# Substitutions in a minibinder against a Capnocytophaga papain fold toxin domain

The starting design was an 83-residue helical minibinder that rested its first two helices on a papain fold toxin domain-containing protein from Capnocytophaga. The target sequence may cover just one domain of that protein.

Target: MLYNRFRYYAPETGLYISQDPIGLAGNNPNFYAYVFDSNIQVDVFGLDCNTIEKVRELVDKIPDEDKAIFKCKDFAEKLKSLMKEAGITGKHIQIQNVIAPNIISKKNGIIGKNKFHEAIEIDSIVFDNLEAKGVKLDDWLDDIDFHFNNKYKTQYINILEW

Starting design: SEELLEDAREYAQVYLRSLIEEFRRALKEGEDPEELIEEHKEQFEEFKEELAEFFKDDPEIFEKVKAILEEKERQFLEIAAQQ

This is the structural model for those sequences.
Amino acid sequence: MLYNRFRYYAPETGLYISQDPIGLAGNNPNFYAYVFDSNIQVDVFGLDCNTIEKVRELVDKIPDEDKAIFKCKDFAEKLKSLMKEAGITGKHIQIQNVIAPNIISKKNGIIGKNKFHEAIEIDSIVFDNLEAKGVKLDDWLDDIDFHFNNKYKTQYINILEW
Amino acid sequence: SEELLEDAREYAQVYLRSLIEEFRRALKEGEDPEELIEEHKEQFEEFKEELAEFFKDDPEIFEKVKAILEEKERQFLEIAAQQ
């Protein structure tokens, strides 16, 4: 479903993460237009790697207490703020379970006590309080939107771009 | 269906393991075990209420999934009482 591509120059293959099976805000056509206008101009010669390293430098400015378990909102908001100040655009991901009282990570156990978890995504790399150095979007989703949740659609995944 | 129930059992096992791990972490941080147990009981009741709504069109499936969750609730409470 989700493409793990490092080359945005061929966006037709991933069709941008617009192949999101849940659909952002009910299949918002503006998501396509945004990706089409902004990401097509992404550097194909490795500037994305430099951007990710810049984001990691910003993450280093976030206190360790905001990288602790149950700090997903604090981490995401601080990273988003730092990225905006640096002129770096990204996506704020919010996951909500519609049945269970928690968000469960196969790797980390219960990571959300309020049915919610949040992260920042840029160039198919996800940064959250527990994966502060970044992980591939596909791997992050496989970890927290696993099997039952994905198969029976018991979690909503919202993406807010800036 | 039987596939859904097998999937639900798998999820419930991950949920139970995660609850036990979180309970032990909270005890290590000094939280009161009786308050933790009561909080988890309330969470299990909320979970069952949401299941009832999610499966409102198939009460037979709801009852079977509820039974799976209640078995995990019983196992959690038994383990928590031993701490």
């Amino acid at each position: 479903m989700l493409y793990n591509r490092f080359r945005y120059y061929a966006p037709e293959t991933g069709l941008y993460i617009s192949q999101d099976p849940i659909g952002l805000a009910g299949n918002n056509p503006n998501f396509y237009a945004y990706v089409f206008d902004s990401n097509i101009q992404v550097d194909v010669f490795g500037l994305d790697c430099n951007t990710i390293e810049k984001v990691r430098e910003l993450v280093d400015k976030i206190p360790d207490e905001d990288k602790a378990i149950f700090k997903c909102k604090d981490f995401a908001e601080k990273l988003k703020s730092l990225m905006k100040e640096a002129g770096i655009t990204g996506k704020h991901i919010q996951i909500q379970n519609v049945i269970a009282p928690n968000i469960i990570s196969k790797k980390n156990g219960i990571i959300g006590k309020n049915k919610f978890h949040e992260a920042i995504e840029i160039d198919s790399i996800v940064f959250d309080n527990l994966e502060a150095k970044g992980v591939k979007l596909d791997d992050w989703l496989d970890d927290i939107d696993f099997h039952f949740n994905n198969k029976y659609k018991t979690q909503y995944i919202n993406i807010l771009e800036w | 269906s039987e596939e859904l129930l097998e999937d639900a059992r798998e999820y419930a096992q991950v949920y139970l393991r995660s609850l036990i791990e979180e309970f032990r972490r909270a005890l290590k941080e000094g939280e009161d075990p009786e308050e933790l147990i009561e909080e988890h009981k309330e969470q299990f009741e909320e979970f069952k209420e949401e299941l009832a709504e999610f499966f409102k069109d198939d009460p037979e499936i709801f009852e079977k999934v509820k039974a799976i969750l209640e078995e995990k609730e019983r196992q959690f409470l038994e383990i928590a009482a031993q701490q």

Binder helix 1 ran from the target's Phe146–Tyr152 stretch, past Ile104, Gly109 and Ile110, to Phe70 and Lys113. Helix 2 covered the target's Ile99–Pro101 loop and reached Lys115 and Thr154. All structures and effects described here were computed from models of the interface, and none was measured.

Each trial altered the working design, meaning the best one up to that point, and was compared with it. All substitutions were in the binder.

## D7P

Asp7, in helix 1, hydrogen-bonded to the target's His147 and Tyr152, packed against Phe148 and formed a salt bridge with Lys151. Predicted affinity decreased sharply, and the variant could not be placed reliably on the target. Proline cannot supply those polar contacts and probably also distorted the helix.

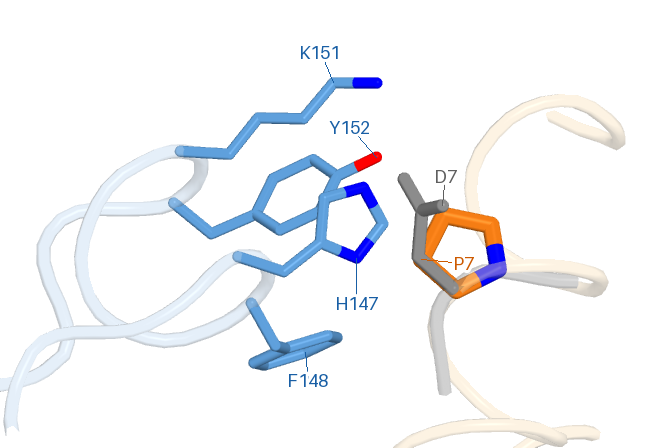
D7P laid onto the earlier pose by target His147, Phe148, Lys151 and Tyr152, with the old side chain gray, the new one orange and target residues blue. Dashes in these pictures mark polar contacts in a single prediction; the text goes by what most predictions agree on, which may be fewer bonds.

## R25K

Arg25, late in helix 1, sat near the like charge of target Lys113. The variant scored below the working design. Lys25 made no lasting contact with the target, and since parting two positive charges might have been expected to help, the contacts did not explain the loss.

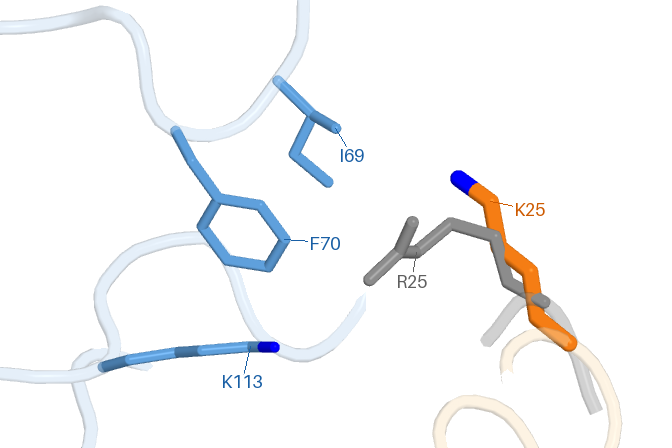
R25K near target Ile69, Phe70 and Lys113.

## S18T

Ser18, in helix 1, lay against target Gly109 and Ile110. The variant was expected to be a much weaker binder, and no dependable binding pose emerged. A glycine lets a helix approach closely, so there may have been no room for threonine's extra methyl group.

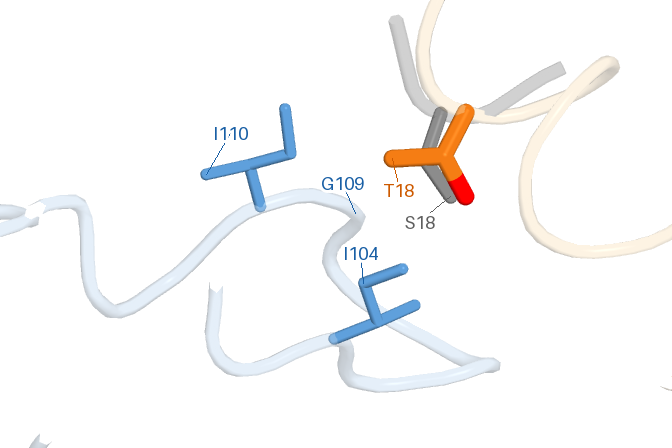
S18T beside target Ile104, Gly109 and Ile110.

## Q43E+L51D

In helix 2, Gln43 touched target Pro101 and Leu51 touched Ile99. Predicted affinity decreased steeply, leaving the binder's position uncertain. Putting a charge against the nonpolar Ile99 was a plausible cause, though the two substitutions were not separated.

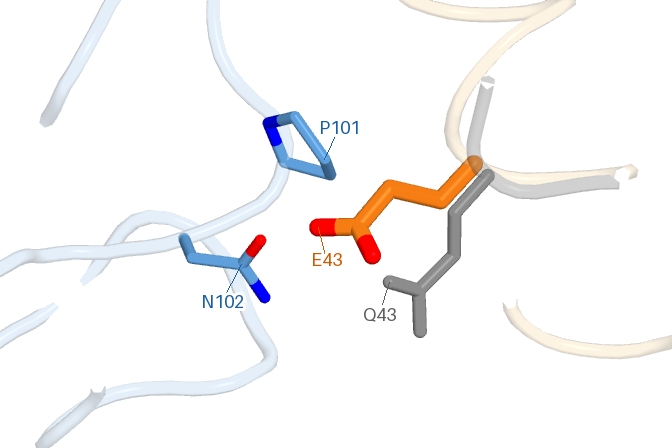
Q43E laid onto the earlier pose near target Pro101 and Asn102.

## S18A+Q43D

Ser18 rested on target Gly109 and Ile110, and Gln43 on Pro101. This pair scored above the working design and was carried forward. Ala18 kept serine's contacts and added Ile104, Asp43 stayed on Pro101, and binder Glu22 gained Ile110. A small, nonpolar, helix-favoring residue may have suited the close approach at position 18, but either substitution could have contributed.

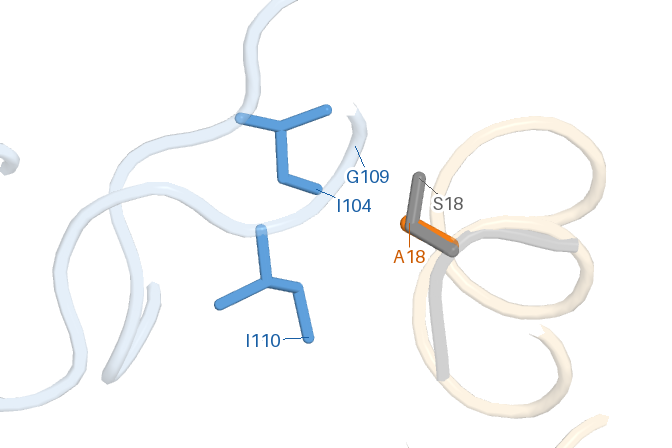
S18A with target Ile104, Gly109 and Ile110.

## Y15W

In the working design, Tyr15 of helix 1 packed against target Pro101 and Ile104 and hydrogen-bonded to Asn102. Predicted affinity increased greatly, and Y15W was kept. Trp15 retained only the Ile104 contact, so the gain did not come from reaching more residues. Its broader ring probably covered that hydrophobic side chain better.

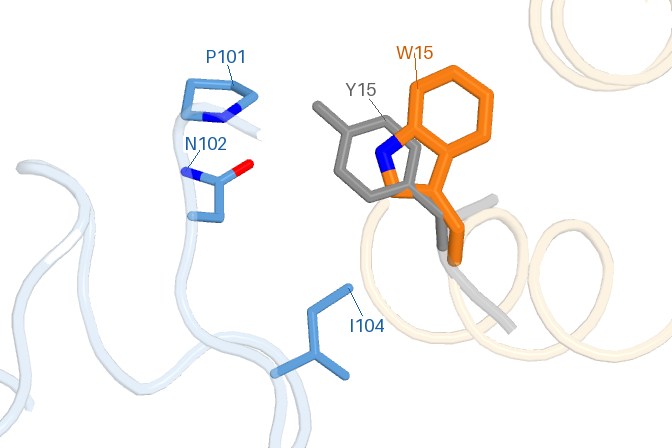
Y15W with target Pro101, Asn102 and Ile104.

## A18V+F54Y

Ala18 touched target Ile104 and Gly109, while Phe54 of helix 2 lay on Val98, Ile99 and Thr154. The variant scored far below the working design and had no trustworthy pose. Valine branches next to the backbone, as threonine does, and may likewise have crowded the site. The hydroxyl added at position 54 could also have interfered.

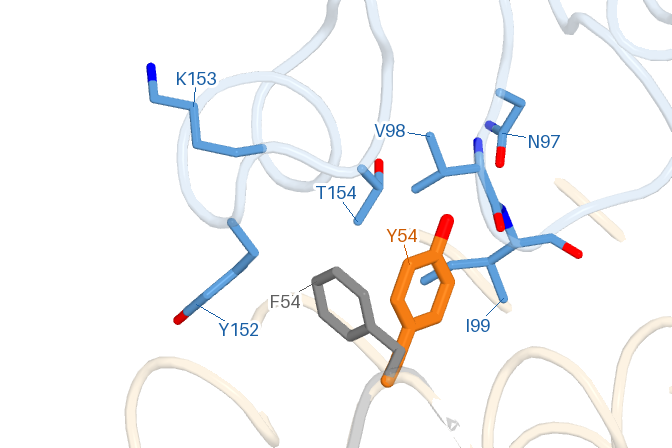
F54Y laid onto the earlier pose near target Val98, Ile99 and Thr154.

## W15F+E50W

Trp15 covered target Ile104, and Glu50 of helix 2 leaned on Ile99. A much weaker binder was expected from this pair. Phe15 still met Ile104, Trp50 reached both Val98 and Ile99, and binder Phe54 gained Tyr152. The added contacts may not have made up for the smaller ring at position 15, or the bulk at position 50 may itself have been costly.

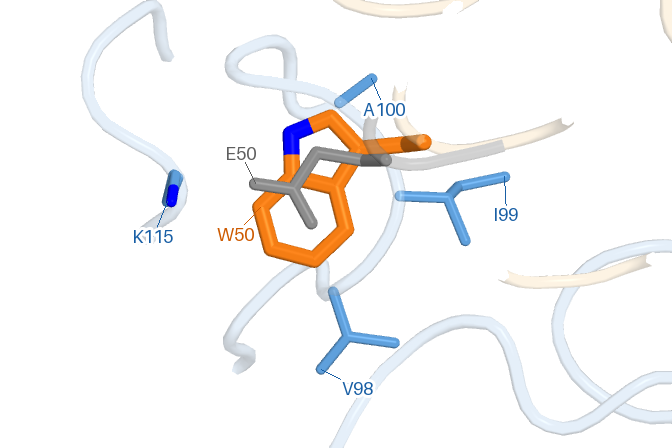
E50W near target Val98, Ile99, Ala100 and Lys115.

## L19Q+E50G

Leu19 of helix 1 only grazed target Ile110, and Glu50 packed against Ile99. Predicted affinity increased, and both substitutions entered the working design. Gln19 formed a hydrogen bond to Asn102, while Gly50 scarcely reached Ile99. The contact with Pro101 passed from binder Phe47 to Glu46. The gain could have come from the new bond, from removing a charge beside a hydrophobic residue, or from both.

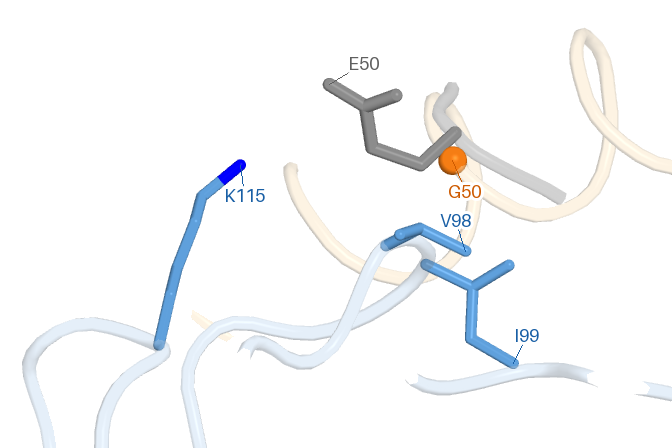
E50G near target Val98, Ile99 and Lys115.

## A12F+D32S

Neither Ala12 in helix 1 nor Asp32 in the following loop had a steady contact with the target. The variant scored well below the working design. The new residues made no steady contacts either, but others shifted: binder Ala8 gained Phe148 and Tyr11 gained Asn97 and Asn149, while Asp7 lost Phe148 and Phe54 lost Val98. This suggested an indirect effect on how the helices sat.

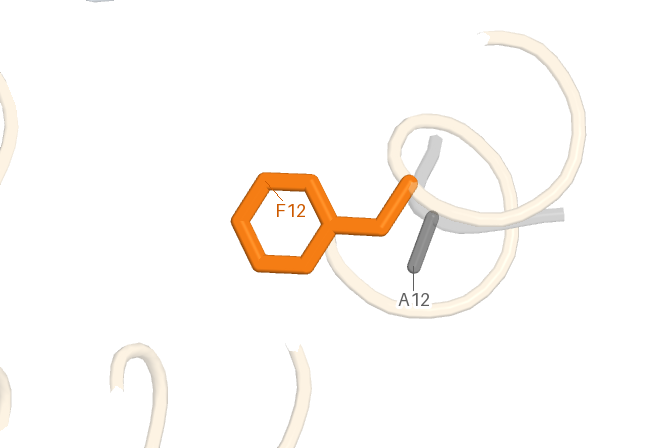
A12F with the old binder laid onto the new pose, and no target residue close enough to draw.

## L4R+W15A

Leu4, early in helix 1, packed against target Tyr152, and Trp15 against Ile104. Predicted affinity decreased by a wide margin. Arg4 only brushed Lys151 and Tyr152, and Ala15 hardly reached Ile104. Binder Leu51 and Phe55 found new contacts, but Ala18 lost Ile104, Gln19 its hydrogen bond and Glu46 its contact with Pro101. Giving up two hydrophobic contacts at once probably unseated the binder.

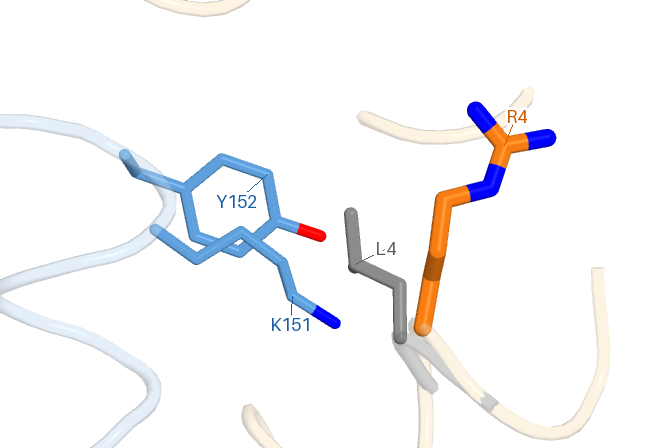
L4R near target Lys151 and Tyr152, with the old binder laid onto the new pose.

## D7I+E39D

Asp7 held its polar contacts with target His147, Lys151 and Tyr152, while Glu39 of helix 2 had no regular partner on the target. The result was expected to be a far weaker binder. Ile7 packed against His147, Phe148 and Lys151 without the hydrogen bonds or salt bridge, and Asp39 stayed clear of the target. Binder Glu10 picked up a hydrogen bond to His147, which apparently did not compensate. Together with D7P, this pointed to the carboxylate at position 7 as important.

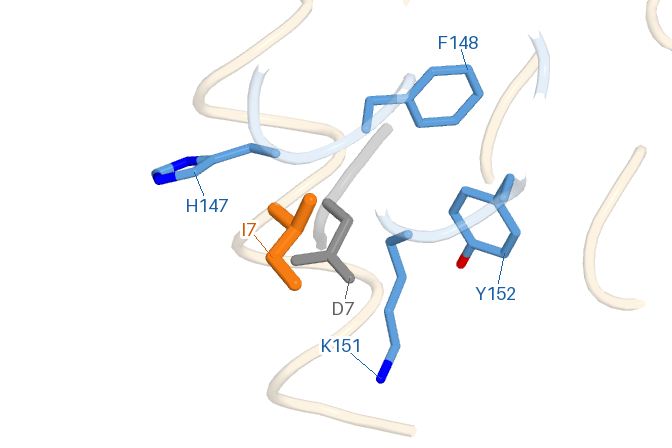
D7I with target His147, Phe148, Lys151 and Tyr152.

## A18E+L51G

Ala18 sat against target Ile104 and Gly109, and Leu51 against Ile99. The pair scored far below the working design, and the prediction settled on no clear binding mode. Glutamate was probably too large and polar for position 18, while glycine removed a hydrophobic side chain and may have loosened helix 2. Either could account for the result.

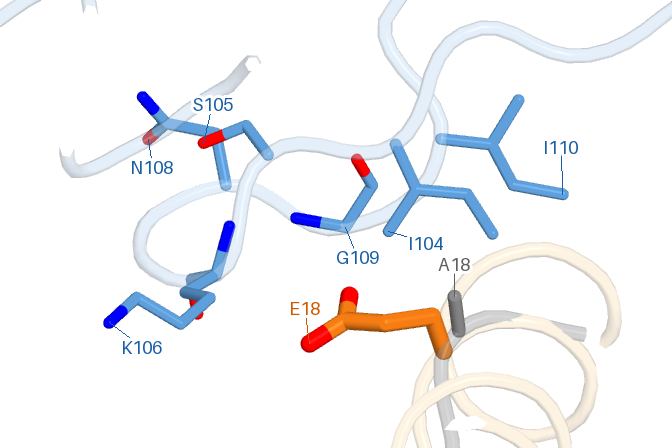
A18E laid onto the earlier pose near target Ile104, Gly109 and Ile110.

## Y11F+F47N

Tyr11 of helix 1 packed against target Phe146 and Phe148, and Phe47 of helix 2 against Ile99 and Ala100. Predicted affinity was about unchanged, and the working design was retained. Phe11 kept both aromatic partners, Asn47 touched only Ala100, and binder Ala8 gained Phe148. The hydroxyl at position 11 and the ring at position 47 seemed dispensable, unless opposing effects cancelled.

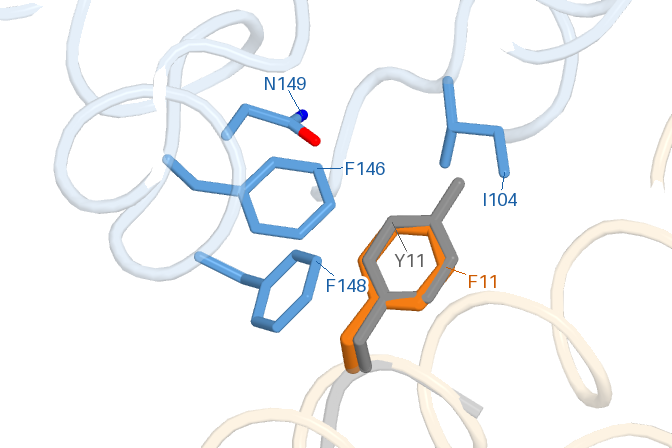
Y11F with target Ile104, Phe146, Phe148 and Asn149.

## W15Y+E46G

Trp15 lay on target Ile104, while Glu46 of helix 2 touched Pro101 and formed a salt bridge with Lys115. The variant was expected to be a weaker binder. Tyr15 still met Ile104, but Gly46 lost both partners and only skimmed Ile99. Undoing Y15W could explain the decrease, so the salt bridge's own value remained unclear.

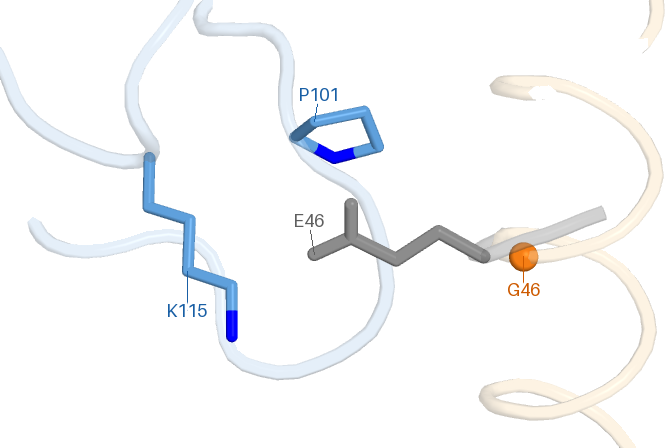
E46G near target Pro101 and Lys115.

## L4W+Q19F

Leu4 rested on target Tyr152, and Gln19 hydrogen-bonded to Asn102. Predicted affinity decreased substantially. Trp4 stayed on Tyr152, and Phe19 packed against Asn102 and Ile110 with no hydrogen bond. The lost bond or the added bulk at either position may have been responsible.

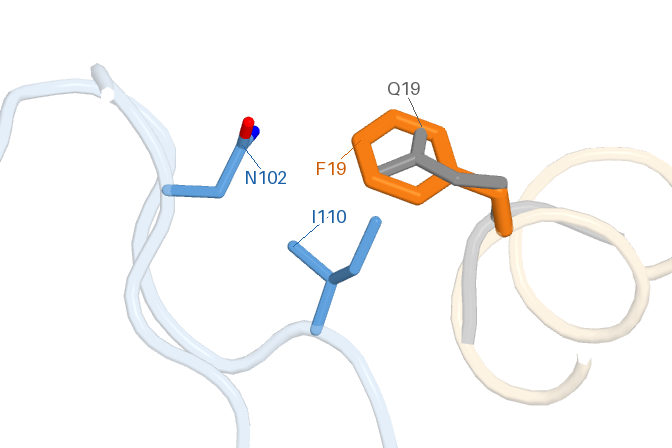
Q19F beside target Asn102 and Ile110.

## E3M+L4I

At the start of helix 1, Glu3 formed a salt bridge with target Lys151 and Leu4 touched Tyr152. The variant scored about level with the working design and was not adopted. Met3 made only glancing contact with Lys151 and Tyr152, Ile4 kept Tyr152, and binder Phe54 lost Val98. The salt bridge may have mattered little because Asp7 also paired with Lys151.

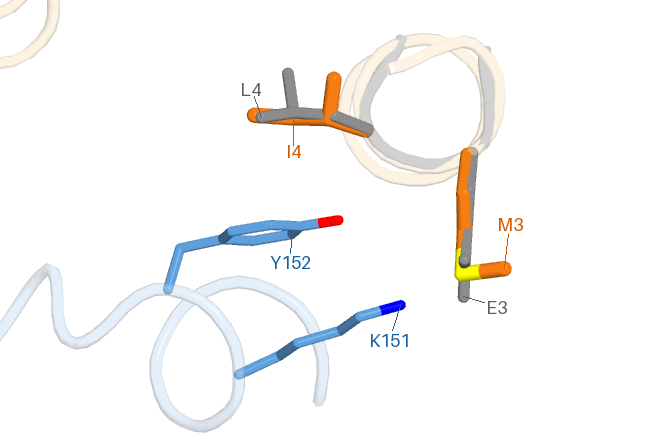
E3M+L4I with target Lys151 and Tyr152.

## E10R+Y11L

In helix 1, Glu10 barely reached target His147, and Tyr11 lay against Phe146 and Phe148. The pair was expected to be a much weaker binder. Arg10 formed a salt bridge with Asp145 and touched Phe148, while Leu11 kept only Phe148. Despite some new packing elsewhere, binder Asp7 lost its bond to His147, Val14 lost Phe146 and Ala18 lost Gly109. Helix 1 had probably shifted, through the missing ring, the new arginine or both.

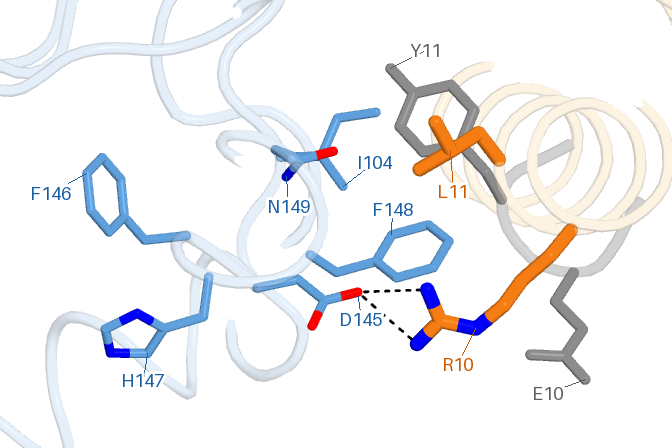
E10R+Y11L with target Asp145, Phe146, His147 and Phe148.

## What the predictions favor against this target

The best design carried Y15W+S18A+L19Q+Q43D+E50G. It scored far above the starting design, and its interface was predicted with confidence.

Final design: SEELLEDAREYAQVWLRAQIEEFRRALKEGEDPEELIEEHKEDFEEFKEGLAEFFKDDPEIFEKVKAILEEKERQFLEIAAQQ

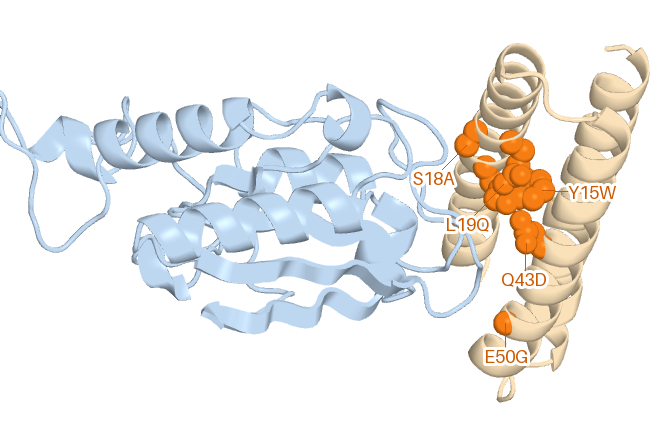
The final complex, with the target pale blue, the binder pale orange and the side chains changed from the start as orange spheres.

On binder helix 1, the predictions favored tryptophan at position 15 over target Ile104, the only gain traced to a single substitution. They also favored aspartate at 7 for His147, Lys151 and Tyr152, and a very small residue at 18 against Gly109. Less firmly, because the evidence came from pairs, they supported an aromatic ring at 11 for Phe146 and Phe148, a medium aliphatic residue at 4 for Tyr152, and glutamine at 19 for Asn102.

On helix 2, the best design kept hydrophobic Leu51 and Phe54 on target Ile99 and Glu46 beside Lys115, with aspartate at 43 and glycine at 50. None of these was tested alone. Positions 3 and 47 appeared more tolerant.

The predictions argued against removing the carboxylate at 7, shrinking the ring at 15, placing anything larger than serine at 18, or swapping Arg25 for lysine. Variants with aspartate or glycine at 51, or tryptophan at 4 or 50, also fared poorly, though always alongside a second substitution. New contacts alone did not reliably raise predicted affinity.